Q: A methionine sits among the helices of this site on the HipA domain-containing protein from an unclassified Mesorhizobium. How does a 68-residue minibinder meet it?

The target is: MLHLAGKTINPKRAHLRSQAGELVQLVRGIYVDAADDIETTILNHAVRIARYLYPTAYLSSASAILLGPTPDGRLFISGRRNQRTRLRTLEIIQNEAPAHPSTMGVVVGDDMGELRTDASSPRQGFLEAFRLRGEHASAIPGQMRAQLAVRLIGEFGSPQAAADAVWALARENSWRREGQGAERYLSARADAGKSPATSPHWSFSLPGTGSRLDS

The starting binder is: MYRAELANGKVLLETDSKEAVFEAIFFQLLYMKNVYEEKGIDDKDAGIEDFKLTEEQAEKFKELLKKV

Backbone model:
Amino acid sequence: MLHLAGKTINPKRAHLRSQAGELVQLVRGIYVDAADDIETTILNHAVRIARYLYPTAYLSSASAILLGPTPDGRLFISGRRNQRTRLRTLEIIQNEAPAHPSTMGVVVGDDMGELRTDASSPRQGFLEAFRLRGEHASAIPGQMRAQLAVRLIGEFGSPQAAADAVWALARENSWRREGQGAERYLSARADAGKSPATSPHWSFSLPGTGSRLDS
Amino acid sequence: MYRAELANGKVLLETDSKEAVFEAIFFQLLYMKNVYEEKGIDDKDAGIEDFKLTEEQAEKFKELLKKV
Repeated sequence: MLHLAGKTINPKRAHLRSQAGELVQLVRGIYVDAADDIETTILNHAVRIARYLYPTAYLSSASAILLGPTPDGRLFISGRRNQRTRLRTLEIIQNEAPAHPSTMGVVVGDDMGELRTDASSPRQGFLEAFRLRGEHASAIPGQMRAQLAVRLIGEFGSPQAAADAVWALARENSWRREGQGAERYLSARADAGKSPATSPHWSFSLPGTGSRLDS
Repeated sequence: MYRAELANGKVLLETDSKEAVFEAIFFQLLYMKNVYEEKGIDDKDAGIEDFKLTEEQAEKFKELLKKV
């Protein structure tokens, strides 16, 4: 089980239990039961850990898509500064957020319950894929970028409308090069004759609504 | 409220948008497909078993992933 000092456990009690060998301290304020699979516990609570350490950051890049860490244990966030934090097999990779990012609230879950956090919107995530440097851009594969473009074209109704929306966000954040790259990418899809009509169909039923009937 | 659930019972996403849940599952499956392709592993369906899906839903995601 994960324990967060000042949130789920008293700090003095956490310290005493760690001295007794019952808890393993990962960093200041973060403990795991010594009897647990520590690496699995960390990865399963990666978003909750990041929210504890960096409460003003949002999930970005691949982590805005996955709503969690990558399979190789990287969690991408954007916030106040460039920083890398390692907790065993988990790496929390923070880059500096732009002044006016486009984010959306999401609800994610782990075995400690539901967690509210912010994540890059599709527009913001699409722009992030056009950054020239850093792990945040390279963590978004080319096929993911293509599907984000399809999603944006569908949302805004045309490649030009999607390009205008992305460009407005880019200008607001002084991401001029990223905006130019995004606009060229969307224009090329319009010129190739690819249309939203080839987008995946979202009409089939979702997996169950949980263990309860929703009214 | 609609849910994306993993086979182990973990909730990936809960939202009032059915489309957002489908999108979350689709993008996670697409991410895994790219990971396997970069490693030279030919297992294009590997991530589908990680989700709590009906057989019909699983086949639909397989079909969608072939189109990308």

A: That is target M144, contacted by F27, L30 and Y31 on the binder's first helix. Binder V11 and E14 also form backbone hydrogen bonds with a target strand. All structures and outcomes here are computed predictions, untested by experiment.

Q: Each round mutates the baseline, the best binder so far. What do F22→Y, Q28→P and G47→T do?

A: The result is far inferior by the score. Binder F22 lay against target F204 and L206, and binder Q28 against target L66, but the variant has no reliable placement. Proline may disrupt the first helix, though no mutation is isolated.

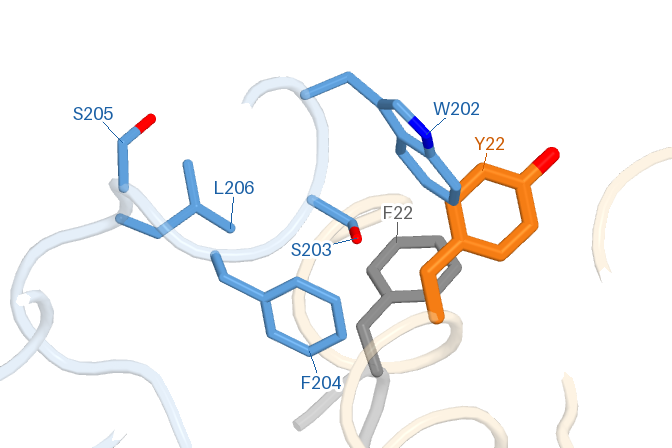
F22→Y near target F204 and L206, with the old side chain gray, the new one orange and target residues blue. Each close-up shows one of several predicted models, with close polar atoms joined by dashes; a bond that most other predictions lack is treated as absent in the text.

Q: What about E23→D and F27→L?

A: By the score, they are inferior. Binder D23 keeps the salt bridge to target R151, and binder L27 still meets target I65, M144, Q147 and L148. However, the binder shifts and its F26 loses target W202, perhaps because shorter side chains need a different approach.

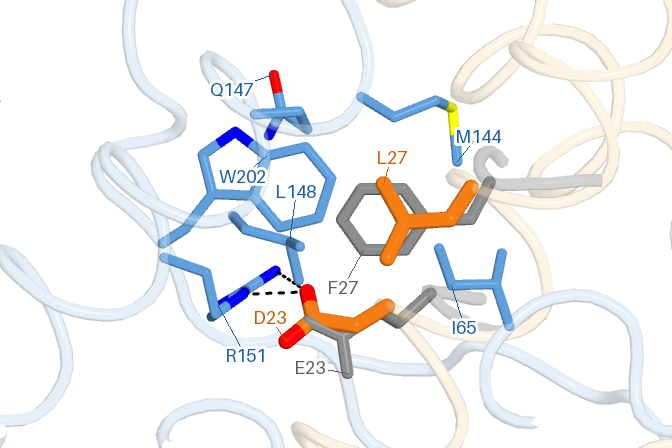
F27→L and E23→D beside target M144, Q147 and R151.

Q: And Y2→H, E23→M, L53→F and L64→M?

A: That set is far inferior by the score. No dependable complex emerges. Of these binder positions, only E23 had a firm contact, so losing its charge pairing with target R151 is a plausible cause.

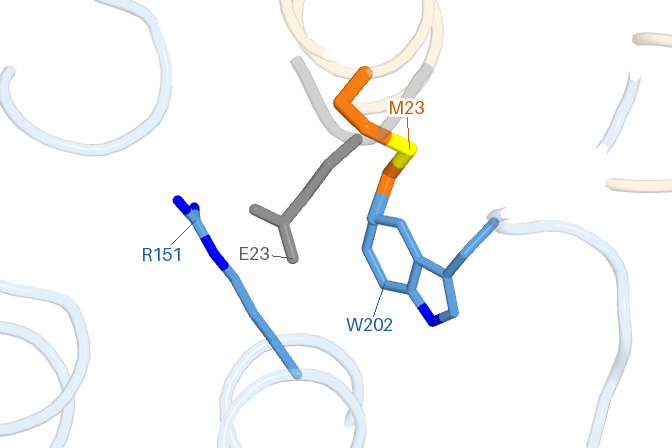
E23→M near target R151 and W202.

Q: How do L13→V and F27→Y fare?

A: The score rates them inferior. The binder's placement becomes uncertain. Valine shortens a strand side chain that reached target L67, while tyrosine brings a hydroxyl to the largely nonpolar patch around target M144; either could be responsible.

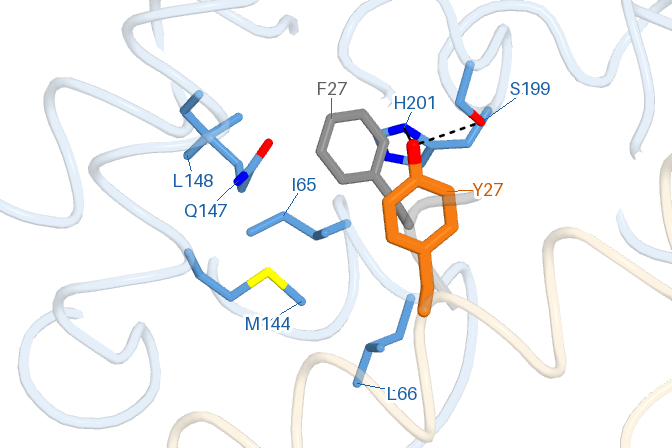
F27→Y among target I65, M144, Q147 and L148.

Q: What comes of K10→Y, V11→W, F22→Y and E55→K?

A: This variant is superior by the score and becomes the baseline. In a binder loop, Y10 trades a hydrogen bond to target N44's backbone for one to target D111, and rests against target N44 and D110. Binder W11 keeps its backbone bond and adds packing against target V108, G109 and E114. The pose shifts, with binder Y22 leaving target F204 and bonding to target L206's backbone. Binder K55 has no steady partner. The added packing may help, but the credit cannot be divided.

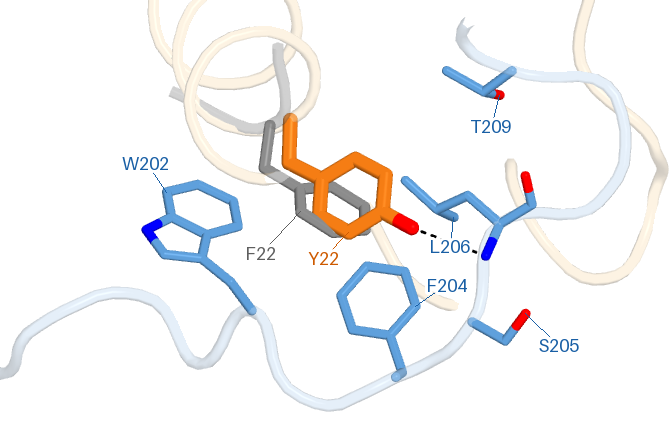
F22→Y beside target F204, S205 and L206.

Q: What about M1→W, N8→G and T54→Y?

A: They prove far inferior by the score. All lie in binder loops, where M1 touched target L213, N8 grazed target N44 and T54 had no lasting contact. These sparse contacts hardly explain why the variant lacks a reliable pose.

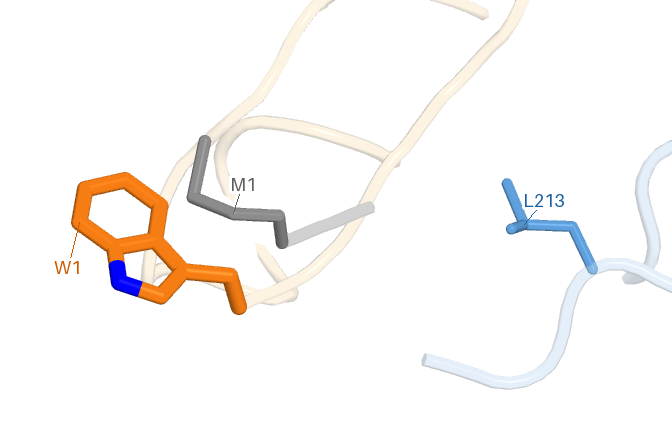
M1→W near target L213.

Q: And L12→I, E19→S, Y31→E and K52→Y?

A: By the score, this is far inferior. Binder Y31 nestled among target A62, L66, T70, P71, P141 and M144, bonding to target A139's backbone. A charged glutamate probably suits that mostly nonpolar pocket poorly, and no convincing complex is predicted.

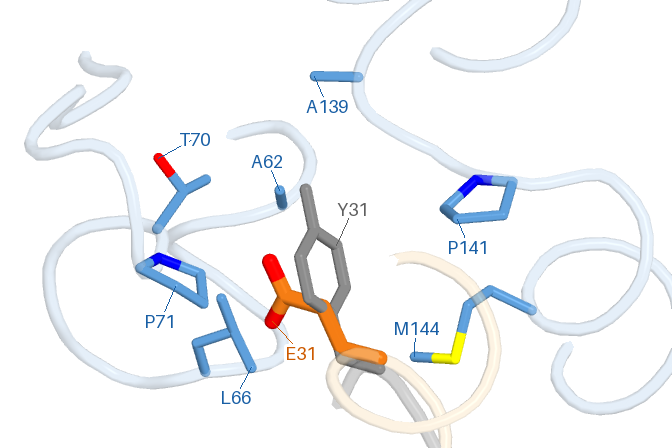
Y31→E, overlaid on the earlier pose, among target L66, A139, P141 and M144.

Q: How do W11→V and L12→P turn out?

A: The pair is superior by the score and carries forward. The binder's restored V11 gives up target V108 and E114 but keeps the backbone bond to target G109. Binder P12, like leucine, only brushes the surface. Binder N8 now hydrogen-bonds to target N44, and binder Y10 switches its bond from target D111 to target L67's backbone. Proline may help shape this loop.

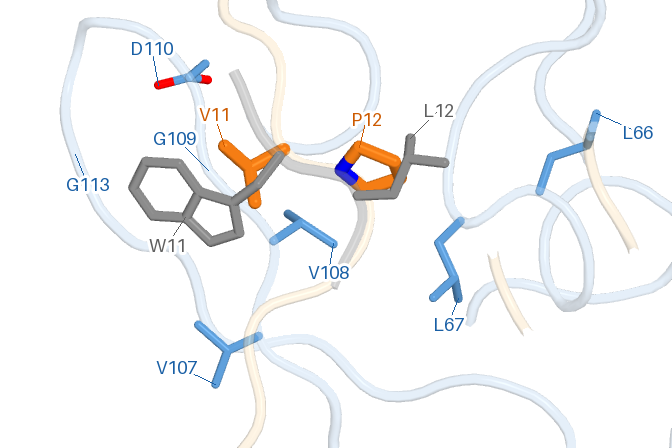
W11→V and L12→P near target L67, V108 and G109.

Q: What do F27→L, V35→I and E37→K give?

A: A design far inferior by the score. Its docking is uncertain. Binder V35 and E37 made little or no contact, so suspicion falls on removing the ring beside target M144 and Q147.

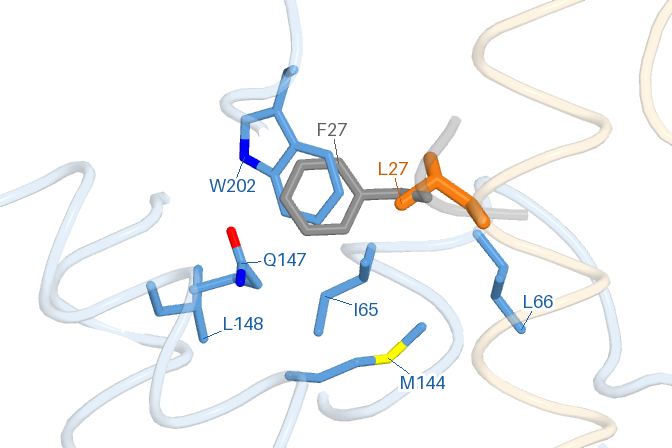
F27→L beside target I65, M144 and Q147.

Q: And L13→Y, E14→T, L30→N and V68→H?

A: These come out far inferior by the score. All four binder positions had partners: L13 and E14 along the target strand, L30 and V68 at target Q147. No trustworthy pose remains, possibly in part because polar asparagine replaces leucine against target M144.

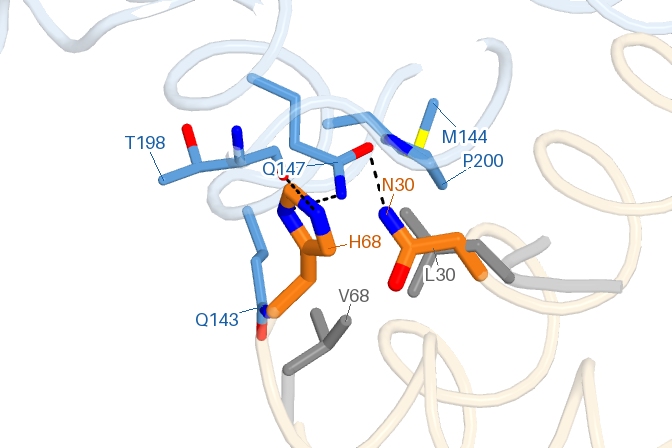
V68→H and L30→N near target Q143, M144 and Q147.

Q: What happens with Y22→P, Q57→K and F61→L?

A: The score marks them far inferior. Only binder Y22 had steady contacts, with target F204 and L206, and the variant cannot be placed reliably. Proline removes that ring and may distort the first helix.

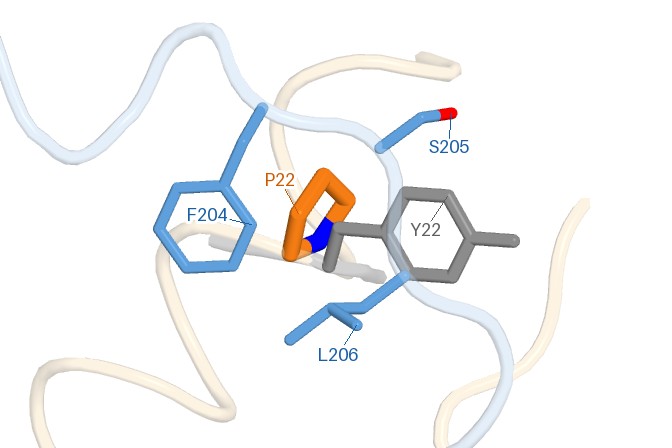
Y22→P beside target F204, S205 and L206.

Q: How about E19→K, N34→S, I48→K and Q57→E?

A: Together they are far inferior by the score. Binder N34, the only steady contact among them, touched target P141 and hydrogen-bonded to target Q143. Serine may be too short for that, though the new arrangement is unresolved.

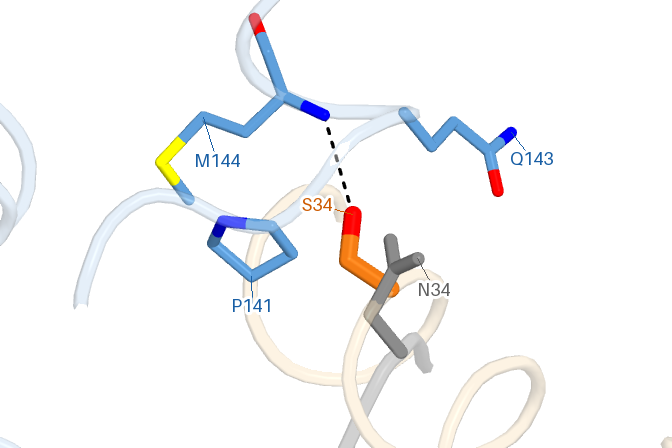
N34→S near target P141, Q143 and M144.

Q: And Y22→A, F26→I, F27→L and L64→A?

A: This variant ranks far inferior by the score. Three binder rings and a leucine covered a surface including target M144, Q147, W202 and F204. Smaller side chains probably leave gaps, and no clear binding mode appears.

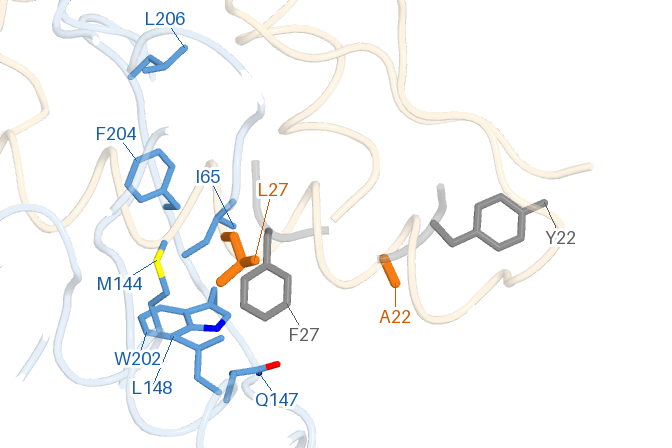
F27→L and Y22→A near target M144, Q147, F204 and L206.

Q: What follows from Y10→V, E23→V, Y31→L and K33→H?

A: By the score, a far inferior design. Its placement is doubtful. The new side chains cannot reproduce binder Y10's hydrogen bond, binder E23's salt bridge or binder Y31's aromatic packing, and any of those losses could matter.

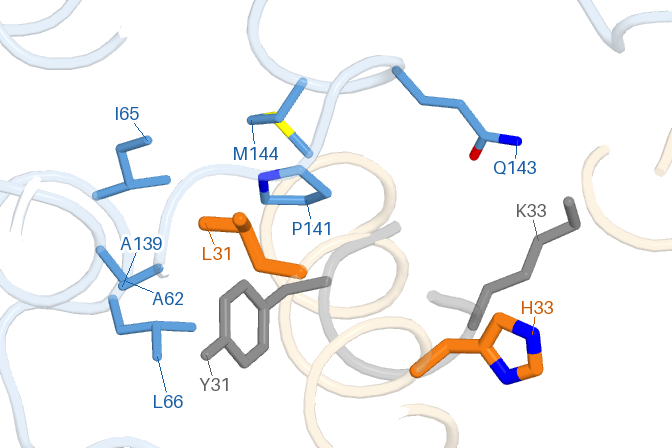
Y31→L and K33→H beside target L66, P141, Q143 and M144.

Q: What about K18→E, Y22→Q and L64→M?

A: They are far superior by the score and form the new baseline. Binder position 18 has no steady contact before or after. Binder Q22 keeps target F204 but releases L206, while M64, on the binder's second helix, exchanges target W202 for H201 and retains F204. The pose shifts: binder Q28 gains a hydrogen bond to target I65's backbone, while binder F26 and Y31 lose target Q147 and P71, respectively. Flexible side chains may let the helices settle better, but no single mutation can be credited.

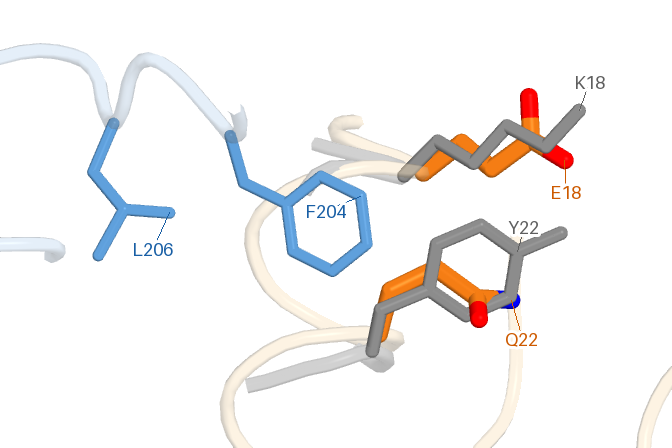
Y22→Q and K18→E near target F204 and L206.

Q: How do G9→P, L13→H and F26→Y do?

A: They are far inferior by the score. Binder L13 lay against target L67 and V106, and binder F26 against target H201. The new contacts are uncertain; histidine may suit the nonpolar pair poorly, or proline may strain the loop.

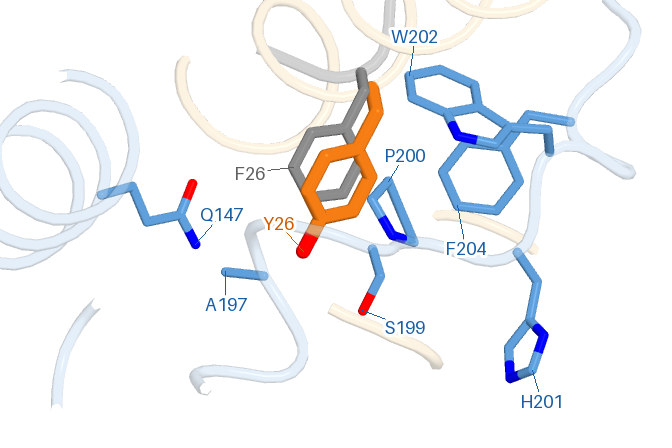
F26→Y near target P200, H201 and W202.

Q: And L13→F, E19→D, F26→V and L30→V?

A: The score finds them far inferior. No reliable pose results. Valine is short and favors helices weakly, so it may fail to replace binder F26 at target H201 or binder L30 at target Q143, M144 and Q147.

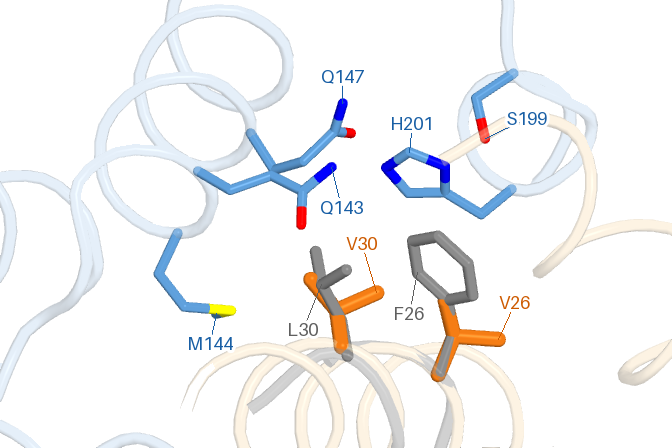
L30→V and F26→V, overlaid on the earlier pose, near target M144, Q147 and H201.

Q: Which design is best overall?

A: The one carrying K10→Y, L12→P, K18→E, F22→Q, E55→K and L64→M. It is far superior to the start by the score, with a confidently predicted interface.

Its sequence is: MYRAELANGYVPLETDSEEAVQEAIFFQLLYMKNVYEEKGIDDKDAGIEDFKLTKEQAEKFKEMLKKV

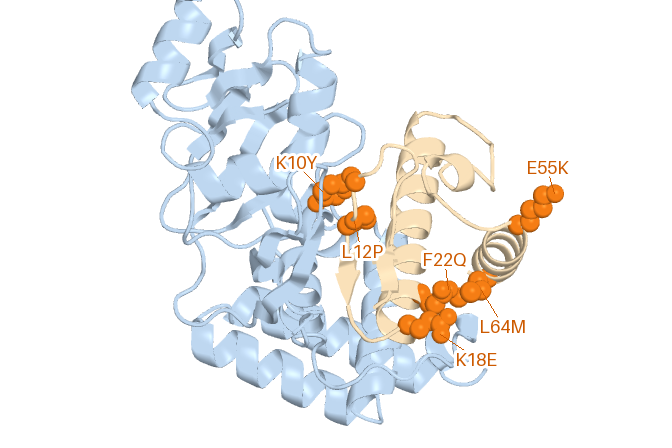
The final complex, with the target pale blue, the binder pale orange and side chains that differ from the start as orange spheres.

Q: What does this target want from a binder?

A: The predictions favor a helix presenting aromatic F27 and Y31 and nonpolar L30 around target M144. Polar binder residues flank them: acidic E23 for target R151, and the amides Q28 and N34 for hydrogen bonds. Along the target strand, they favor backbone pairing through binder V11 and E14, with Y10 and nonpolar L13 alongside. Near target F204, flexible binder Q22 and M64 fit well.

They disfavor prolines in the first helix, smaller or more polar side chains at binder positions 27, 30 and 31, and loss of the salt bridge. Since mutations always come in groups here, each of these preferences remains an inference.